Reshaping a nanobody interface with an archaeal SpoVT-AbrB domain-containing protein

The surface covered on the target, an archaeal SpoVT-AbrB domain-containing protein, spanned strands, loops and a helical stretch, mixing acidic side chains with nonpolar patches. The binder was a 118-residue nanobody. All structures and binding effects described here were computed rather than measured.

Target sequence: MLKKCPMCGGGALVRKKVDETMFGVKLGRFPAWVCNRCGESFTDENTTQSIIDHAKQKGIWGLGKKVKVVKSGNSLVVRIPKEIADFMKLEKGQELFIQPEGKSKITVEI

Starting nanobody: ELQLVESGGGLVQAGGSLTVSCAASGFPLSNRAAGWSRQAPGKERELVAYINRGGKTNYEDTVKGRFTISRDNAKNTLYLQMNSLKPEDTAMYYCARKLDGLRSAIYWGQGTQVTVSG

Co-folded model of the target and the binder:
């Protein structure tokens, strides 16, 4: 594929098998090009599709979801999708710690 | 439904300029690594320009000073402005980006053809 890493501009890309995970779930080992300087890795189209297929087989493809802020009485609510709640094993009454991260991100810690 | 759709390719005279764009749907572009690759007939695909997660850009040596990568987070679109085009820039240009939540996987678009005559 390429001789020079696009992310750092200086490393060489070496062909390796890389352990791939998604949301903490292991998907397997896949061939990739890995930068020997910054460690970034890159897959070709066929390998990317294989990784996607494994994520679908494990039921975790699509856990990233677009949601809307909804008004409930005088407050604003974001509903946690059932698929995310089930994956993270969230329970009714569970306390979470919520805080802003800059003006564009909200973090929720379990 | 993830999609990367490139557009803006075409025929241009040597020395001319062209901008190609890549519209993303199904996922946001902000704070993600993304870039452009190209493939000429009978040749291997090569990276052209990339933006990393922190916004730093890197260019292949033969396009430095001529090509500019940028993104518009509001339009969820990645751009490649190409100036001083040469016949050797003739290729299929592909948008590519890292997939959310994955370590190494890169999602590739279908490409847009750029042909530089002269």
């Amino acid at each position: 594929m390429l001789k020079k890493c696009p992310m750092c501009g200086g490393g060489a890309l070496v062909r390796k098998k890389v352990d791939e995970t998604m949301f903490g779930v292991k998907l397997g080992r896949f061939p990739a090009w890995v930068c020997n300087r910054c460690g970034e890795s890159f897959t070709d189209e066929n390998t990317t599709q294989s990784i996607i297929d494994h994520a679908k087989q494990k039921g975790i493809w699509g856990l990233g979801k677009k949601v809307k802020v909804v008004k409930s009485g005088n407050s604003l609510v974001v509903r946690i999708p059932k698929e995310i709640a089930d994956f993270m094993k969230l329970e009714k009454g569970q306390e979470l710690f919520i805080q802003p991260e800059g003006k564009s991100k909200i973090t929720v810690e379990i | 439904e993830l999609q990367l759709v490139e557009s803006g390719g075409g025929l241009v005279q040597a020395g001319g300029s062209l901008t190609v764009s890549c519209a993303a749907s199904g996922f946001p572009l902000s704070n993600r690594a993304a870039g452009w690759s190209r493939q000429a007939p009978g040749k291997e695909r090569e990276l052209v320009a990339y933006i990393n997660r922190g916004g730093k850009t890197n260019y292949e040596d033969t396009v430095k000073g001529r090509f500019t990568i940028s993104r518009d987070n509001a339009k969820n679109t990645l751009y490649l402005q190409m100036n001083s085009l040469k016949p050797e820039d003739t290729a299929m240009y592909y948008c590519a980006r890292k997939l959310d939540g994955l370590r190494s996987a890169i999602y590739w678009g279908q490409g847009t053809q750029v042909t530089v005559s002269g």

Numbering is sequential along each chain and follows no antibody scheme. Each variant made two changes to the incumbent, the best nanobody so far, so its outcome belonged to the pair.

The changes p.Arg103Leu and p.Ser104Gln appeared to lower predicted affinity. In the binder's third binding loop, CDR3, Arg103 had touched target Val18 and hydrogen-bonded to Asp19 and Glu20, while Ser104 had bonded to target Glu20 and Thr43. The variant could not be placed reliably, so damage to this network was only an inference.

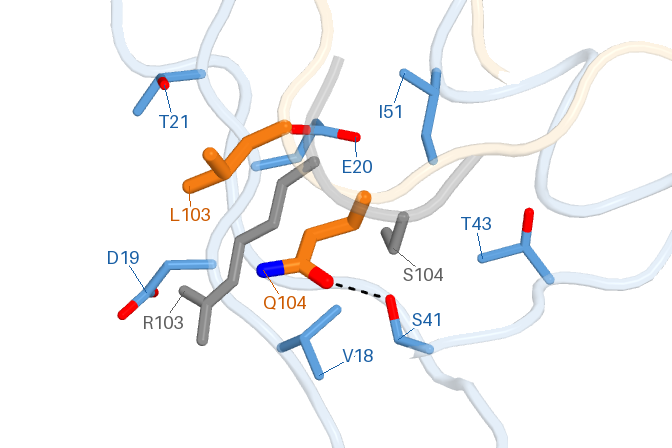
Changes p.Arg103Leu and p.Ser104Gln near target Val18, Glu20 and Thr43, with old side chains gray, new ones orange and target residues blue. Throughout, dashed lines are the polar contacts of just the one model drawn; the text counts only contacts that most of the models share.

With p.Asn58Glu and p.Leu102Lys, the complex was predicted to form far less readily. Asn58 in CDR2 had bonded to the backbone of target Pro6 and Met7, and Leu102 in CDR3 had rested against target Glu20, Met22 and Ile51. No dependable structure emerged, but either site may have tolerated charge poorly.

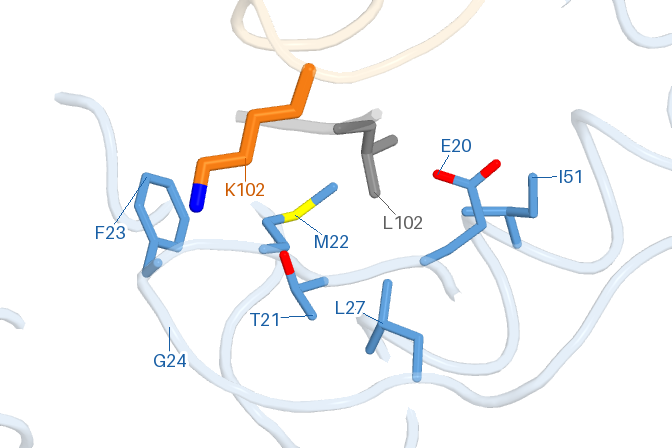
Change p.Leu102Lys near target Glu20, Met22 and Ile51.

The p.Leu99Ser and p.Ser104Leu variant was a weaker predicted binder than the incumbent. Its placement was uncertain, but it gave up a CDR3 leucine that had met target Ile52 and Trp61, and a hydroxyl that had bonded to target Glu20.

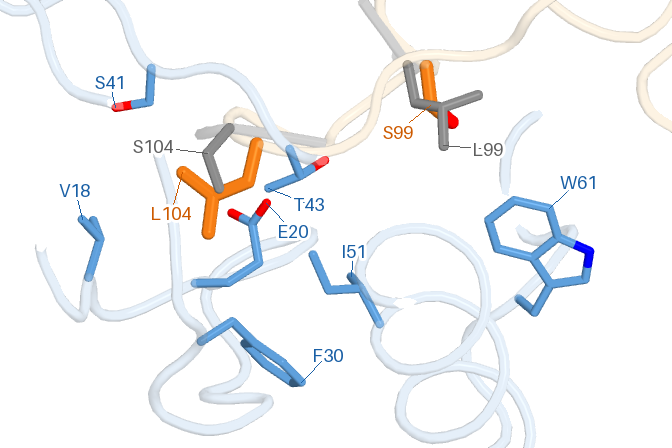
Changes p.Leu99Ser and p.Ser104Leu near target Glu20, Ser41 and Trp61.

The computed effect of p.Ala33Tyr and p.Gly101Ile was reduced target engagement. Ala33 in CDR1 had contacted target Met7, while Gly101 in CDR3 had only grazed target Thr21, Met22 and Phe23. Both positions gained bulk, but without a trustworthy model the cause remained open.

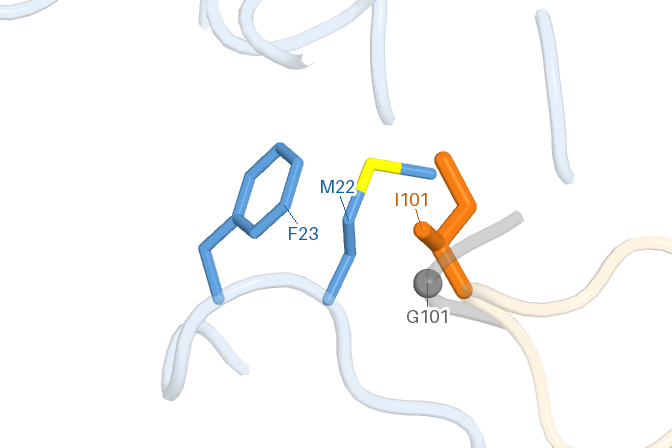
Change p.Gly101Ile beside target Met22 and Phe23.

For p.Asn52Ile with p.Leu102Lys, predicted binding deteriorated. Asn52 in CDR2 had leaned on target Met7, and the new contacts could not be established. A second setback involving lysine at binder position 102 suggested that charge was unwelcome beside target Met22 and Ile51.

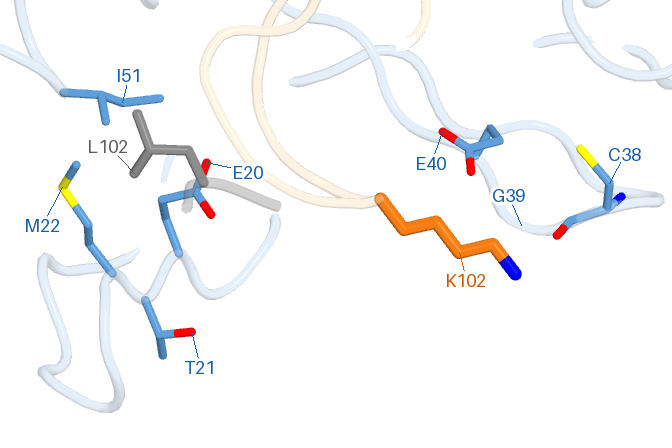
Change p.Leu102Lys, laid onto the earlier design's pose, near target Glu20, Met22 and Ile51.

Carrying p.Lys98Val and p.Arg103Asn, the modelled complex appeared far less stable. Lys98 in CDR3 had formed a salt bridge with target Glu40 and contacted target Ser41 and Phe42. Valine could not supply that bridge, and removing two positive charges near an acidic surface was plausibly costly, although the variant's geometry was unresolved.

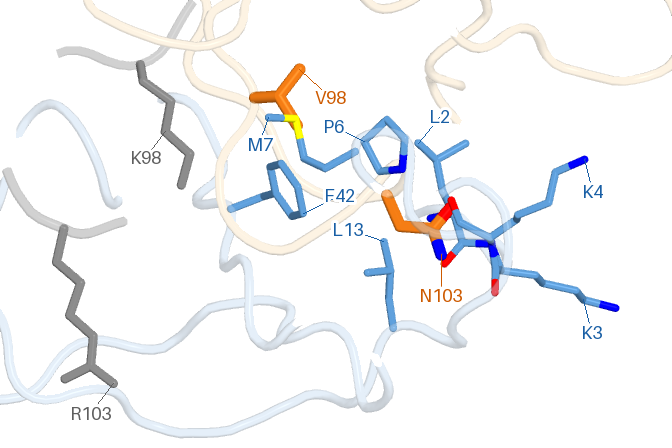
Changes p.Lys98Val and p.Arg103Asn, laid onto the earlier design's pose, with target Pro6, Met7 and Phe42.

It seemed that p.Tyr50Trp and p.Leu102Tyr left predicted affinity about where it was. Trp50 in CDR2 kept the contacts with target Pro6 and Met7, and Tyr102 extended its reach to target Leu27, Ala55 and Trp61, while binder Lys98 lost target Phe42. Wider contact brought no clear benefit, and the starting design remained the incumbent.

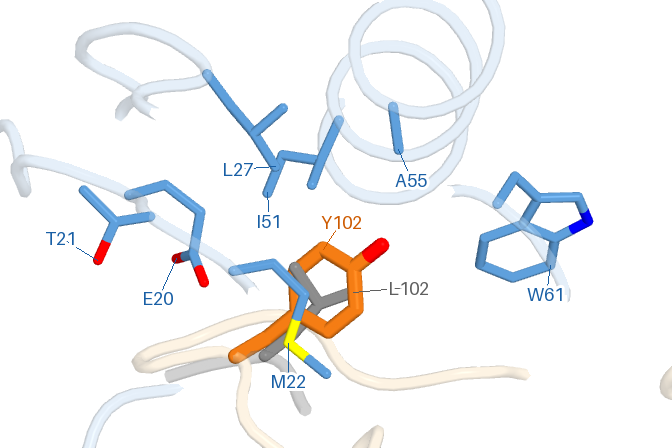
Change p.Leu102Tyr among target Met22, Leu27, Ala55 and Trp61.

With p.Tyr50Phe and p.Ile106Leu, the complex was predicted to form more readily, and both changes were kept. Phe50 still lay against target Pro6 and Met7. Leu106 in CDR3, like isoleucine, touched target Phe42 and bonded through its backbone to target Thr43 and Thr48. Binder Lys98 gained contact with target Met7. Such similar contacts explained little, though a better nonpolar fit was possible.

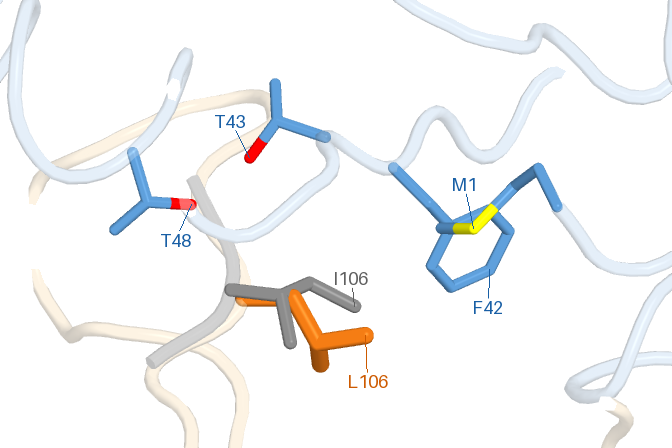
Change p.Ile106Leu near target Phe42, Thr43 and Thr48.

The p.Ser104Asp and p.Ala105Val variant was a far weaker predicted binder than the incumbent. Val105 settled against target Thr48 and Ile51, which alanine had only brushed, but Asp104 put a negative charge beside target Glu20, formerly serine's hydrogen-bond partner. Repulsion probably outweighed the added packing. The salt bridge from binder Arg53 to target Glu40 also disappeared.

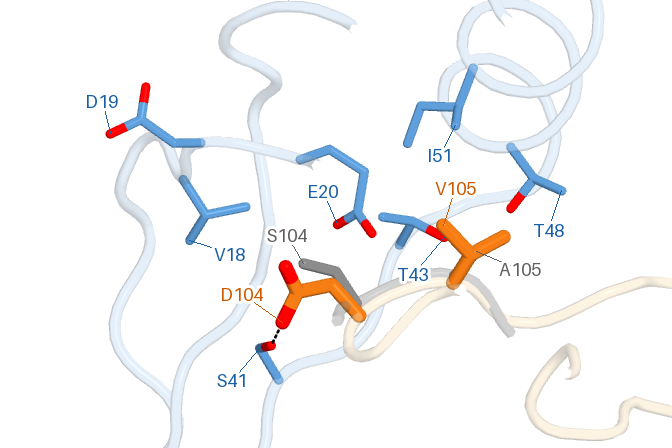
Changes p.Ser104Asp and p.Ala105Val near target Glu20, Thr48 and Ile51.

The computed effect of p.Arg103Pro and p.Ser104His was improved engagement, making this variant the incumbent. Pro103 rested on target Glu20, giving up arginine's backbone bond there and its contact with target Val18. His104 took over Val18, kept bonds to target Glu20 and Ser41, and exchanged the bond to target Thr43 for one to the Asp19 backbone. Binder Ala105 added a backbone bond to target Glu20. Histidine may have suited these strands because its ring can both pack and hydrogen-bond, while proline may have stiffened the loop.

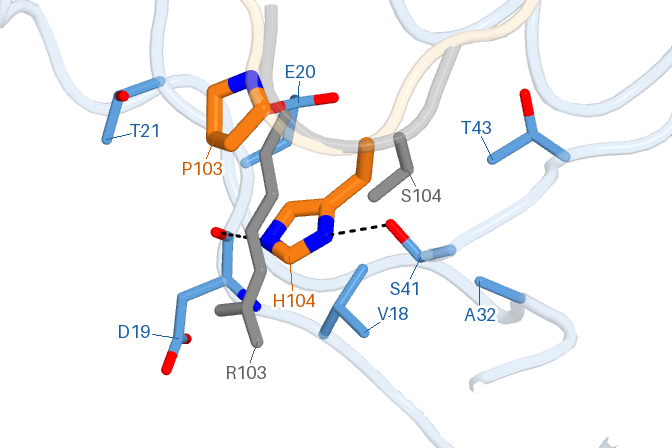
Changes p.Arg103Pro and p.Ser104His near target Val18, Asp19, Glu20 and Ser41.

For p.Asn58Phe with p.Pro103Leu, predicted binding declined. Phe58 touched target Pro6 and Gly9 but could not reproduce asparagine's bonds to that loop's backbone, and binder Asn52 lost target Met7. Leu103 regained a backbone bond to target Glu20 and met Thr21, apparently too little to compensate.

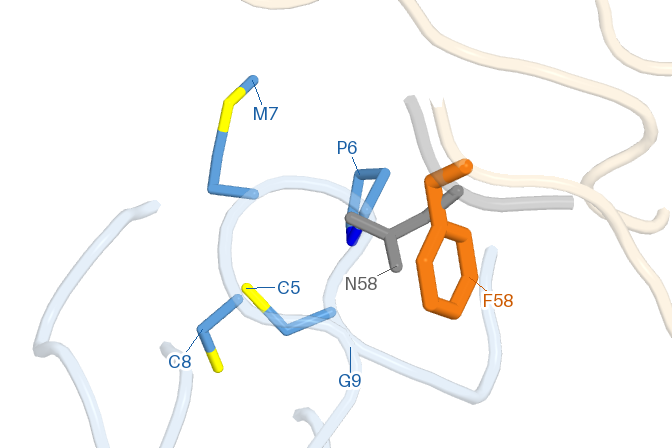
Change p.Asn58Phe beside target Pro6, Met7 and Gly9.

Carrying p.Phe50Val and p.Leu106Phe, the modelled complex appeared less stable than the incumbent's. Both positions kept their partners, although binder Asn52 lost its packing and hydrogen bond with target Met7. Valine may have underfilled its site, or phenylalanine crowded target Phe42; the contacts did not settle this.

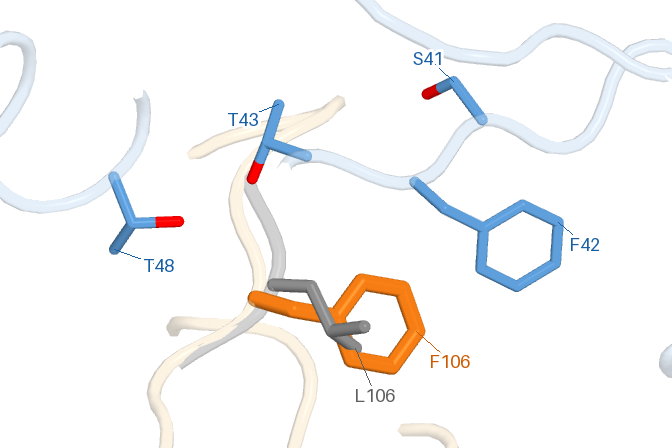
Change p.Leu106Phe near target Phe42, Thr43 and Thr48.

The changes p.Phe27Gln and p.Gly101Phe appeared to raise predicted affinity, and both were carried forward. Position 27 in CDR1 had no lasting target contact before or after. Phe101 traded glycine's backbone bond with target Phe23 for packing against Met22 and Phe23. Covering that nonpolar patch with a flat ring was the likelier explanation, though an indirect contribution from Gln27 could not be excluded.

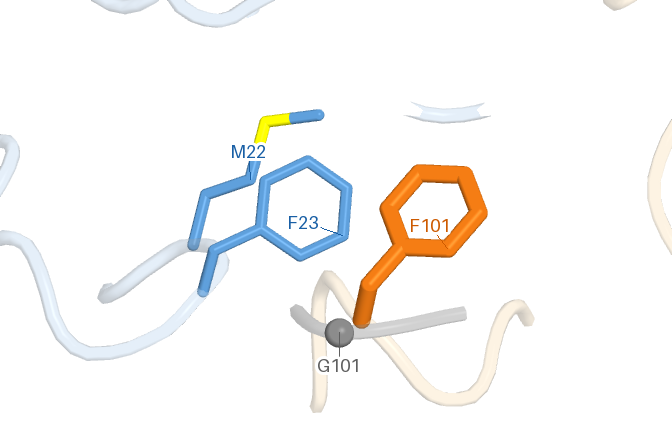
Change p.Gly101Phe beside target Met22 and Phe23.

With p.Phe50Tyr and p.Leu102Ser, the complex was predicted to form far less readily. Tyr50 preserved the contacts with target Pro6, Met7 and Phe42. Ser102 hydrogen-bonded to target Glu20 but abandoned leucine's packing against Met22, Ile51 and Trp61. A polar bond was probably a poor substitute for filling this hydrophobic site.

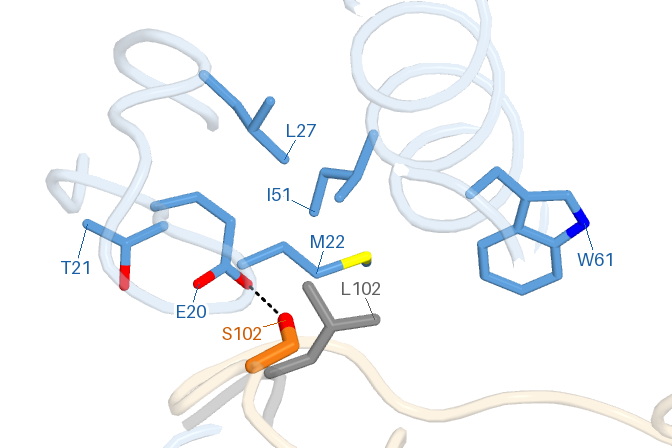
Change p.Leu102Ser near target Glu20, Met22, Ile51 and Trp61.

The p.His104Arg and p.Leu106Asn variant was a much weaker predicted binder. Arg104 retained most of histidine's contacts but lost its packing and side-chain bond with target Ser41. Asn106 added a bond to the target Thr43 backbone, yet set a polar amide against target Phe42, a likely mismatch. Elsewhere, binder Leu2 parted from target Trp61.

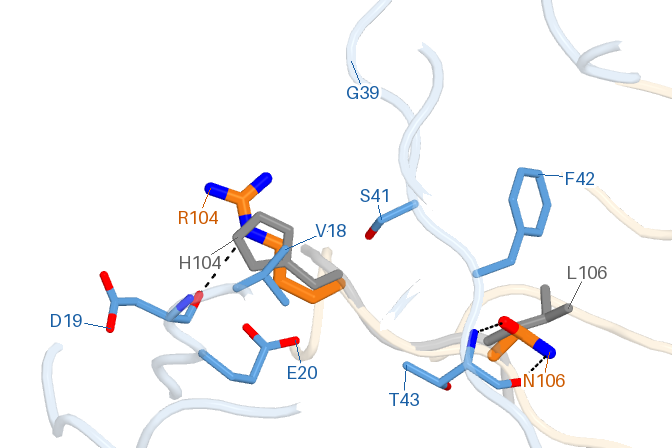
Changes p.His104Arg and p.Leu106Asn near target Glu20, Ser41, Phe42 and Thr43.

The computed effect of p.Leu102Tyr and p.Tyr107Ile was reduced engagement. Tyr102 kept leucine's partners, whereas Ile107 in CDR3 lost tyrosine's hold on target Ile52 and Trp61 and merely skimmed Thr48. Binder Arg53 also lost its salt bridge to target Glu40. Since Tyr102 had earlier appeared in a neutral pair, suspicion fell mainly on Ile107.

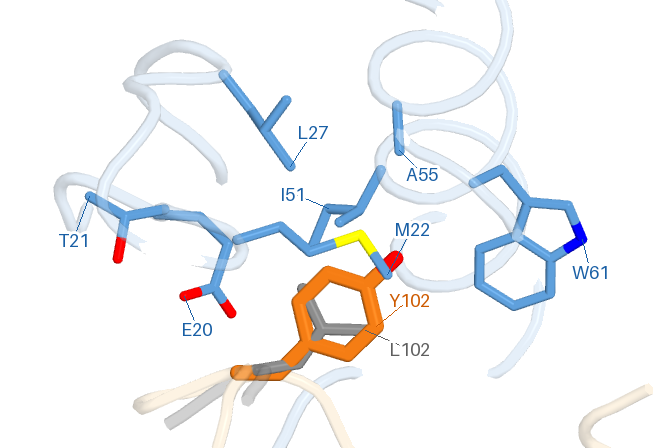
Change p.Leu102Tyr near target Glu20, Met22, Ile51 and Trp61.

The best design overall carried p.Phe27Gln, p.Tyr50Phe, p.Gly101Phe, p.Arg103Pro, p.Ser104His and p.Ile106Leu. It was predicted to bind far better than the starting nanobody, with a confidently modelled interface.

Final nanobody: ELQLVESGGGLVQAGGSLTVSCAASGQPLSNRAAGWSRQAPGKERELVAFINRGGKTNYEDTVKGRFTISRDNAKNTLYLQMNSLKPEDTAMYYCARKLDFLPHALYWGQGTQVTVSG

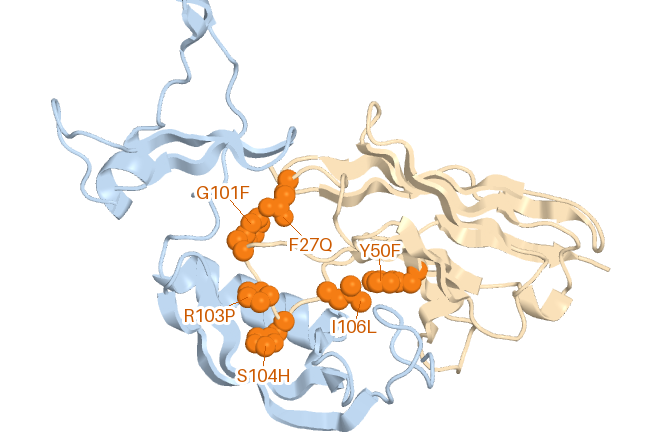
The whole final complex, with the target pale blue, the binder pale orange and side chains that differ from the start as orange spheres.

Within the limits of paired changes, the predictions favored a binder whose CDR3 covered the target's nonpolar patches: Phe101 on target Met22 and Phe23, Leu102 on target Met22, Ile51 and Trp61, Leu106 on target Phe42, and Tyr107 on target Ile52 and Trp61. Along the target's strands, they favored binder Pro103 with His104, combining packing and hydrogen bonds. Binder Lys98 and Arg53 supplied positive charge for target Glu40, while the target loop around Pro6 and Met7 was best served by a nonpolar ring at binder position 50 and hydrogen-bonding asparagines at 52 and 58.

The predictions disfavored variants with charged or small polar residues at binder position 102, an amide or a ring at 106, or an acid at 104 facing target Glu20. They likewise disfavored pairs that removed the binder's Lys98, Leu99 or Asn58, or its rings at 50 and 107. Matching each side chain to the local chemistry appeared to matter more than adding contacts.